User: I'm looking at the surface a nanobody covers on an NAD(P)-binding domain-containing protein from Sphingobacteriaceae. What is that patch like?

Target: MRIGIIGLGDMGKLYAKAFSKAGYTVCGCDMPVNRERLEDELNPLGITLMDDGKDVSRVSDLIIYSVEADKLEQVVAQYGPATKYGAIVAGQTSVKHPEIAIFEKYLPADAQIITFHA

Starting nanobody: QVQLVESGGGLAQAGGSLRLSCAASGRIPFLAEMAWFRQPPGKEREFVAAGTVSSGSTYYADSVKGRFTISRDNAKNTVYLQMNSLKPEDTAVYYCAASLLPLGGLPEFYAYWGQGTQVTVSS

Here is the predicted structure of the unmutated complex.
């Protein structure tokens, strides 16, 4: 099972490291300006940085969007359509309603939407 | 949504055994970890045991290590807690918990919780 993290801020890195430690294959992406720093930090932990979030979407069985709420729609619009057939997609916020509507708008119809918090 | 239901609680004598079961129902596209917590009378909820879904790795609170075994049915959405060599201090409400994140041990990372099952161990 491959885990893709879109957004590698503090929480995205926490998720990536936890899944890698648990034995999952993990990849992620962030803004190009952060690429070198993130590679230096995460590649030694077995986490692969990808250039394009569409590549993360194409290969991942579980995709976690860990981006600011005000940027979620534009990021999902850009990377969501490339989502792998039957992939599971999650956001990190407890405010489910706007997040679910965004995912439903841009993800392929067969994507399975979940949330981290009850 | 995921629902967790514990069973197998009850009364036991010190030195005895019990097996708890936790059945997960509903649509469950992914779980990374399943765990057991307990709440002794008048105390805070505390970690007991956890198992990762991917590798089957397990870990235990020091107070139960060597006495309790967490296991998972490979074909089912069910986790078990085999409790051997029971002590009166094992008396508690036992909770099954599940997480989408393998960040184990801390209750705030578990999104799904059962209602609990009472275990009472008499001396």
């Amino acid at each position: 099972m491959r885990i893709g993290i879109i957004g590698l801020g503090d929480m995205g890195k926490l998720y990536a490291k936890a899944f890698s430690k648990a034995g999952y294959t993990v990849c992620g992406c962030d803004m190009p300006v952060n690429r070198e720093r993130l590679e230096d930090e995460l590649n030694p932990l077995g986490i692969t940085l990808m250039d394009d979030g569409k590549d993360v979407s194409r290969v991942s069985d579980l995709i976690i969007y860990s981006v600011e709420a005000d940027k979620l729609e534009q990021v999902v619009a850009q990377y969501g359509p490339a989502t792998k057939y039957g992939a599971i997609v999650a956001g990190q916020t407890s405010v489910k309603h706007p997040e679910i509507a965004i995912f439903e708008k841009y993800l392929p119809a067969d994507a399975q939407i979940i949330t981290f918090h009850a | 949504q995921v629902q967790l239901v514990e069973s197998g609680g009850g009364l036991a004598q010190a030195g005895g055994s019990l097996r708890l079961s936790c059945a997960a129902s509903g649509r469950i596209p992914f779980l990374a970890e399943m765990a057991w917590f307990r709440q002794p009378p008048g105390k805070e909820r505390e970690f007991v045991a956890a198992g990762t879904v991917s590798s089957g790795s397990t870990y235990y609170a020091d107070s139960v290590k060597g006495r309790f075994t967490i296991s998972r049915d490979n074909a089912k959405n069910t986790v078990y807690l085999q409790m051997n060599s029971l002590k009166p201090e094992d008396t508690a409400v036992y909770y099954c918990a599940a997480s989408l994140l393998p960040l184990g041990g801390l209750p705030e990372f578990y999104a799904y919780w059962g209602q609990g099952t009472q275990v009472t161990v008499s001396s």

Expert: It is largely hydrophobic, spanning a helix, neighbouring strands and loops. The nanobody's CDR1 sets Phe30 against target Met1, Phe19, Tyr24 and Leu62. CDR2 meets the helix end at target Ala22, while CDR3 lies along the helix and reaches target Ile114, Phe116 and His117. Numbering runs sequentially along each chain, without an antibody scheme. All structures and binding changes here come from computation, not measurement.

User: Taking the starting nanobody as the reference, which way does predicted binding move with Ala32Phe?

Expert: Downward. Ala32 in CDR1 only grazes target Phe19 and Tyr24, and with phenylalanine there is no reliable model of the complex. The ring may need more room than this spot offers.

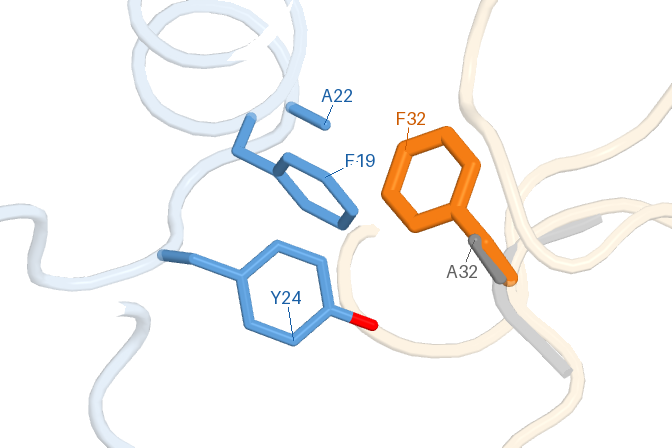
Ala32Phe near target Phe19, Ala22 and Tyr24, with the old side chain gray, the new one orange and target residues blue. Throughout, dashed lines are the polar contacts of just the one model drawn; some don't hold up in repeat predictions, and the text doesn't count them.

User: Does Phe30Asn gain or lose predicted affinity against the reference?

Expert: It loses affinity. Phe30 nestles among target Met1, Phe19, Tyr24 and Leu62, whereas the asparagine design cannot be placed with confidence. A small polar amide is probably a poor substitute for a ring in such greasy surroundings.

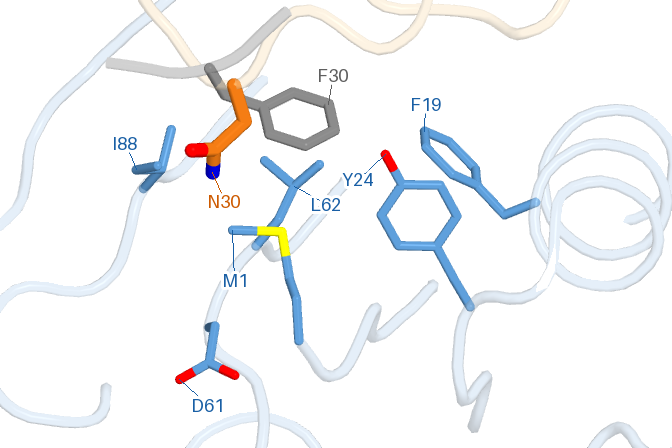
Phe30Asn laid onto the reference pose, with target Met1, Phe19, Tyr24, Leu62 and Ile88.

User: Is Phe30Gly/Leu100Ile/Pro102Ile expected to raise affinity?

Expert: No, predicted affinity falls, and the binding mode becomes uncertain. Glycine removes the Phe30 ring. In CDR3, the isoleucines replace Leu100, which rests on target Ile114 and Phe116, and Pro102, which rests on target Ala18, Phe19 and Ala22. Losing the ring is a plausible cause, but the mutations' effects cannot be separated.

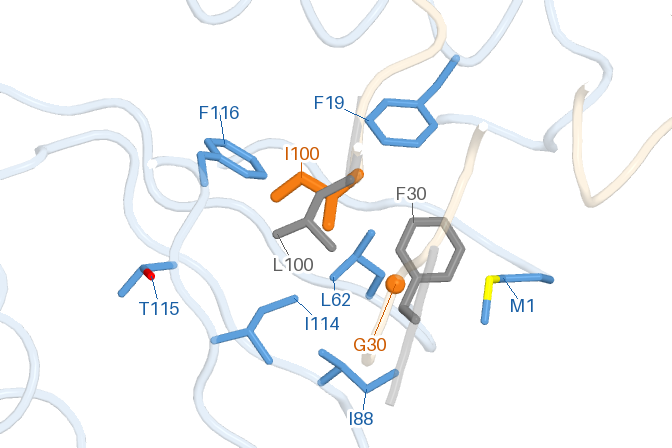
Phe30Gly and Leu100Ile laid onto the reference pose, with target Met1, Phe19, Leu62, Ile114 and Phe116.

User: Going by the predictions, would I regret ordering Leu101Met?

Expert: Not really; modelled binding is about the same. Both side chains at this CDR3 position contact target Tyr15, Phe19 and Phe116, so this aromatic cluster seems to accept either similarly sized hydrophobic residue. The reference keeps Leu101.

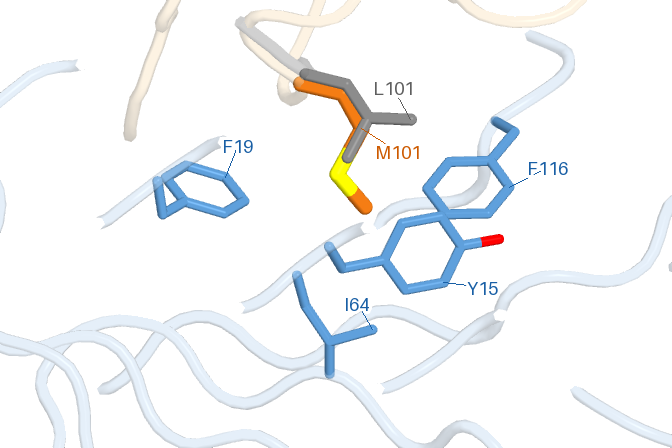
Leu101Met beside target Tyr15, Phe19, Ile64 and Phe116.

User: Would Ser54Asn give me a better predicted binder than I have now?

Expert: Yes, a better one. Ser54 in CDR2 hydrogen-bonds to the backbone of target Ala22 and leans on target Tyr24. Asparagine keeps both interactions and adds a hydrogen bond to the target's Gly23 backbone. Its longer amide probably reaches more of the backbone exposed where the helix ends. This design becomes the reference.

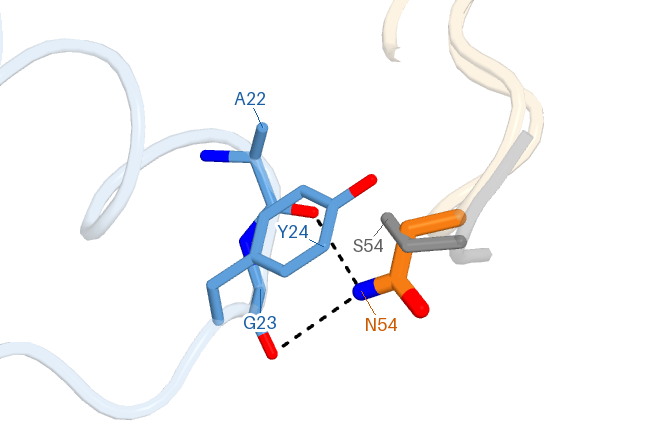
Ser54Asn beside target Ala22, Gly23 and Tyr24.

User: In which direction does Leu100Val shift modelled binding?

Expert: Upward. Valine touches target Ile114 and Phe116 just as leucine does, so the contacts don't explain the gain. A shorter, beta-branched side chain may fit more comfortably or steady the loop. Val100 joins Asn54 in the reference.

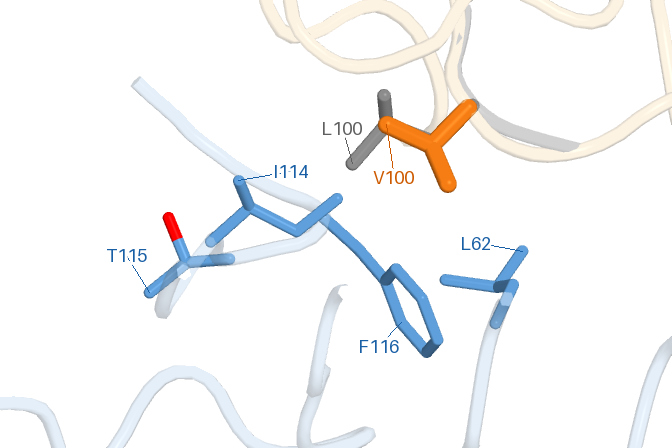
Leu100Val beside target Leu62, Ile114, Thr115 and Phe116.

User: Explain whether Ser55Leu is predicted to gain or lose affinity.

Expert: It loses a great deal. Ser55 in CDR2 sits against target Ala22, and with leucine no dependable pose emerges. The bulky hydrophobic side chain may crowd the helix end, where neighbouring Asn54 makes its hydrogen bonds.

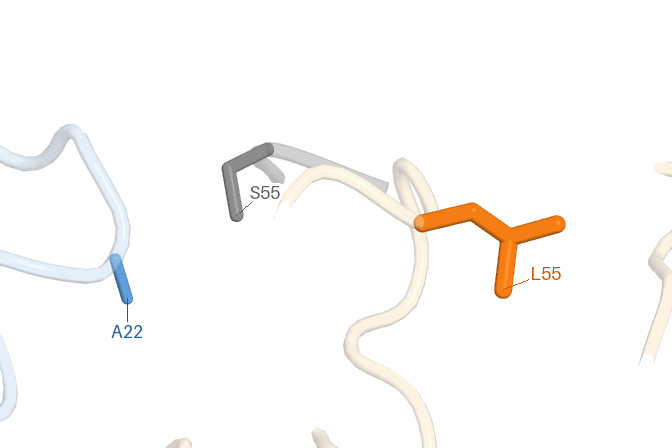
Ser55Leu laid onto the reference pose, next to target Ala22.

User: Does Asn54Asp/Ser55Lys/Leu103Ala count as a predicted gain in affinity?

Expert: No, computed affinity is roughly unchanged, although the nanobody binds in a different pose. Asp54 and Lys55 make no lasting target contact, giving up the interactions around the helix end. In CDR3, Leu103 covers target Leu14, Tyr15 and Ala18, while Ala103 just brushes target Phe19 and Tyr24. The tie therefore doesn't show that these mutations are harmless in the original pose. The reference stays.

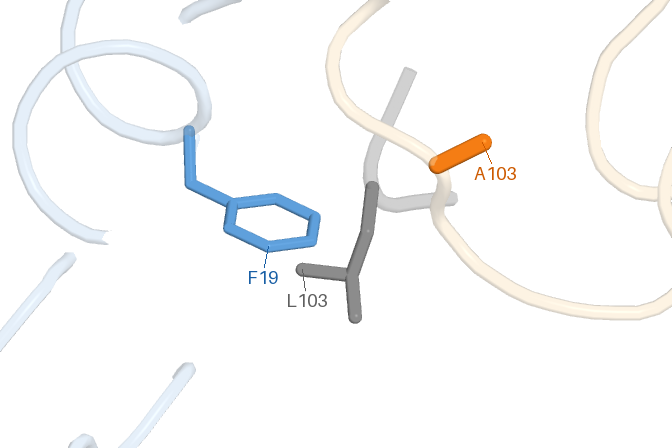
Leu103Ala near target Phe19, with the reference nanobody laid onto the new pose.

User: Is Leu103Phe an order I'd regret, judging by modelled binding?

Expert: Probably; predicted binding gets worse. Phenylalanine meets the same target residues as leucine, Leu14, Tyr15 and Ala18, so the contacts give no clear reason. A rigid ring may fit that stretch of helix less well.

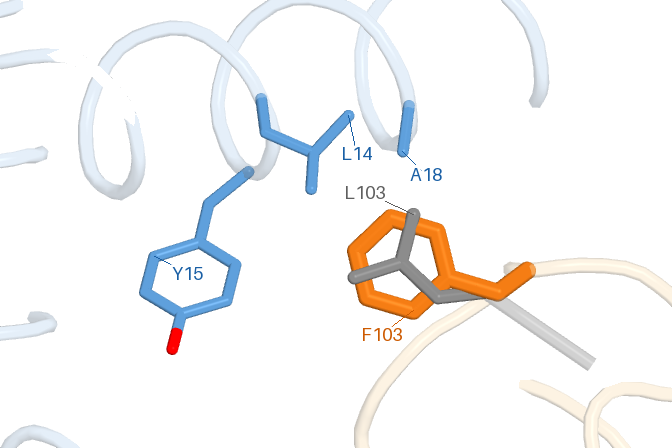
Leu103Phe beside target Leu14, Tyr15 and Ala18.

User: Should I expect a better binder from ordering Pro29Leu?

Expert: No, the prediction is a worse one. Pro29 in CDR1 lies on target Ile88 and Ile114, but leucine leaves them and only skims target Met1. The nanobody's Arg27 gains a hydrogen bond to target Gln112, and its Phe30 picks up target Ile88 while losing target Phe19 and Tyr24. Displacing that ring probably costs more than the new contacts return.

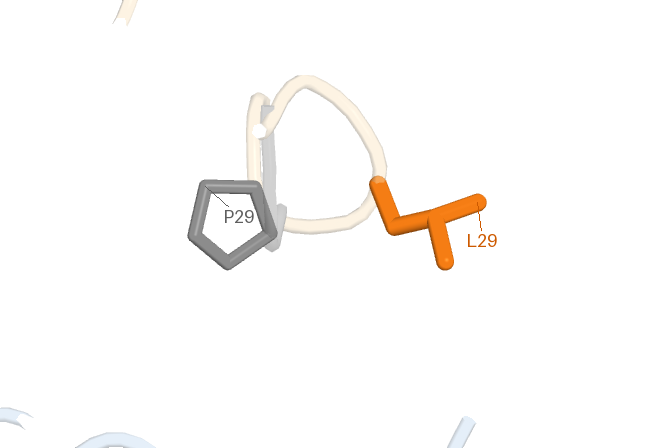
Pro29Leu with the reference nanobody laid onto the new pose, and no target residue close enough to draw.

User: Where does predicted binding go with Pro102Asn/Glu108Gly/Ala111Val?

Expert: Sharply downward, with no trustworthy pose. In the reference, Pro102 presses on target Ala18, Phe19 and Ala22, Glu108 makes a backbone hydrogen bond with target His117, and Ala111 touches target Phe116. Asparagine brings polarity to a hydrophobic contact, and losing proline while adding glycine may loosen CDR3, but no single mutation can be blamed.

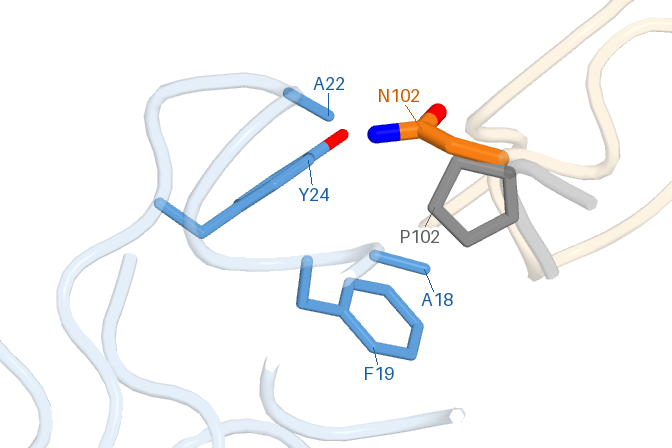
Pro102Asn laid onto the reference pose, with target Ala18, Phe19, Ala22 and Tyr24.

User: Compared with the reference, does Leu103Tyr gain or lose computed affinity?

Expert: It gains affinity. Tyrosine leaves leucine's partners, target Leu14, Tyr15 and Ala18, and settles farther along the helix on target Lys21 and Ala22. Phenylalanine stays at the old site and does worse, so a ring alone isn't enough. The hydroxyl may favor the more polar setting by the lysine, though no hydrogen bond appears. Tyr103 enters the reference.

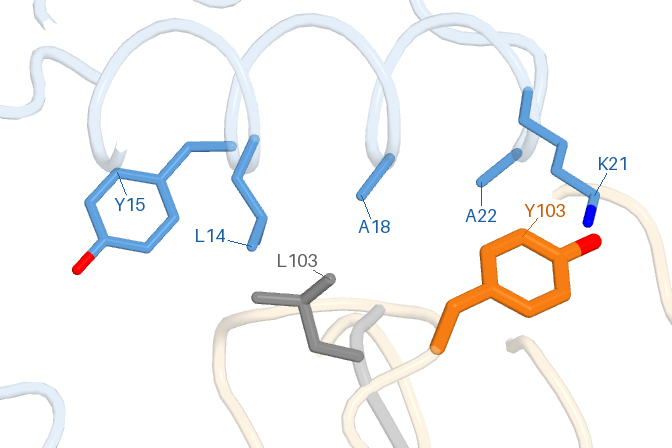
Leu103Tyr beside target Leu14, Tyr15, Ala18, Lys21 and Ala22.

User: Is Pro29Val/Leu31Ile/Ala111Val a gain-of-affinity change in the models?

Expert: Yes, predicted affinity improves. Val29 keeps proline's contacts with target Ile88 and Ile114 and adds target Gln112. Ile31, like leucine, hardly reaches target Tyr24. Val111 touches target Phe116 as well as His117, alanine's partner in the reference. The compact valines plausibly extend the packing, though the credit belongs to the set. All three are carried forward.

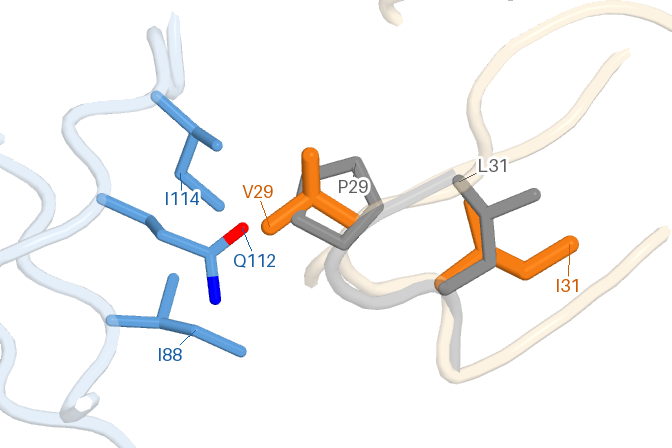
Pro29Val and Leu31Ile, with target Ile88, Gln112 and Ile114.

User: On predicted binding, would I be sorry to order Val29Pro/Asn54Ser/Val100Leu?

Expert: Very likely; modelled binding is much worse. Among these returns to starting residues, Pro29 keeps target Ile88 but drops Gln112 and Ile114, Ser54 loses the hydrogen bond to target Gly23, and Leu100 retains valine's partners. Elsewhere, the nanobody's Arg27, Ser55 and Val111 lose their respective contacts with target Gln112, Ala22 and His117. This agrees with the earlier predicted gains at positions 54 and 100, without showing each mutation's share.

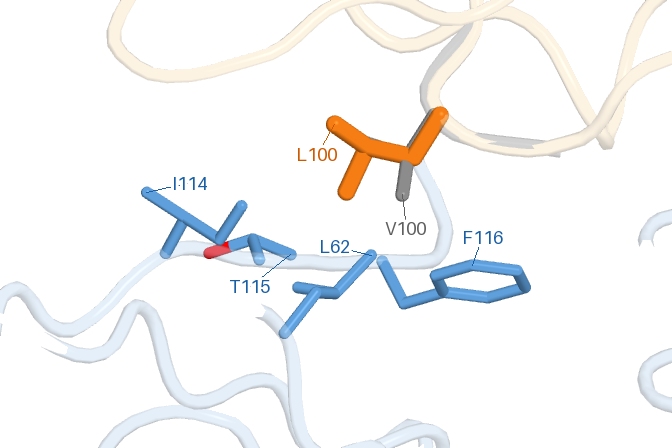
Val100Leu beside target Leu62, Ile114, Thr115 and Phe116.

User: Would ordering Tyr103Ile get me a better predicted binder?

Expert: No, a far worse one. Isoleucine abandons target Lys21 and Ala22 for target Leu14 and Ala18. Over in CDR1, Val29 also loses target Ile88, Gln112 and Ile114, suggesting that position 103 influences how the whole nanobody sits.

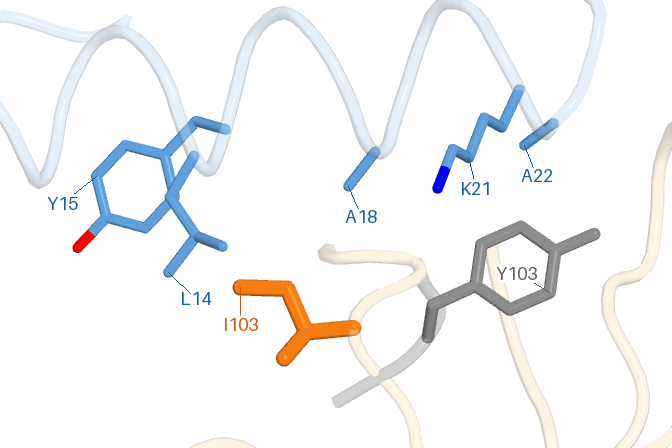
Tyr103Ile beside target Leu14, Tyr15, Ala18, Lys21 and Ala22.

User: Which design comes out best overall?

Expert: The one carrying Pro29Val/Leu31Ile/Ser54Asn/Leu100Val/Leu103Tyr/Ala111Val. It is predicted to bind far better than the start, with a confidently modelled interface.

Final nanobody: QVQLVESGGGLAQAGGSLRLSCAASGRIVFIAEMAWFRQPPGKEREFVAAGTVNSGSTYYADSVKGRFTISRDNAKNTVYLQMNSLKPEDTAVYYCAASVLPYGGLPEFYVYWGQGTQVTVSS

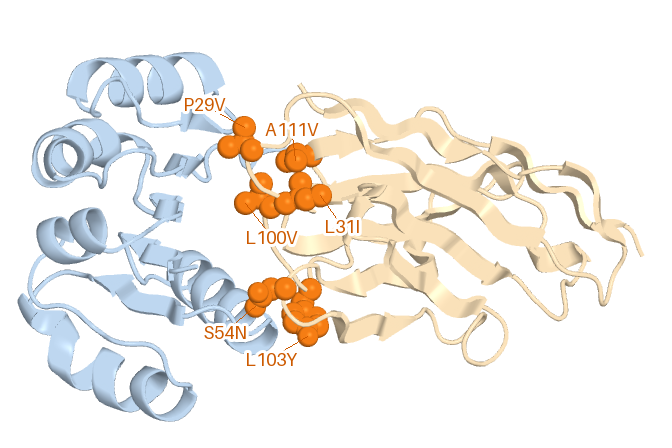
The whole final complex, with the target pale blue, the nanobody pale orange and side chains that differ from the start as orange spheres.

User: So what does this target want from a binder?

Expert: The predictions favor close hydrophobic packing with hydrogen bonds around its edge. In the nanobody, that means keeping the Phe30 ring among target Met1, Phe19, Tyr24 and Leu62, leucine or methionine at 101 against target Tyr15, Phe19 and Phe116, and Pro102 on the helix, although that proline is never changed alone. Compact valine suits position 100 beside target Ile114 and Phe116, with valines at 29 and 111 supported as part of a set. Tyr103 is preferred against target Lys21 and Ala22.

At the rim, the models favor an amide at nanobody position 54 and a small serine at 55, hydrogen-bonding to the target backbone where the helix ends. The nanobody's Arg27 also bonds to target Gln112, and its Glu108 backbone to that of target Ala118.

The predictions argue against a small polar residue at nanobody position 30, bulky hydrophobic residues at 32 or 55, leucine at 29, and phenylalanine or isoleucine at 103. Even on this greasy surface, fit appears to matter more than added hydrophobic bulk.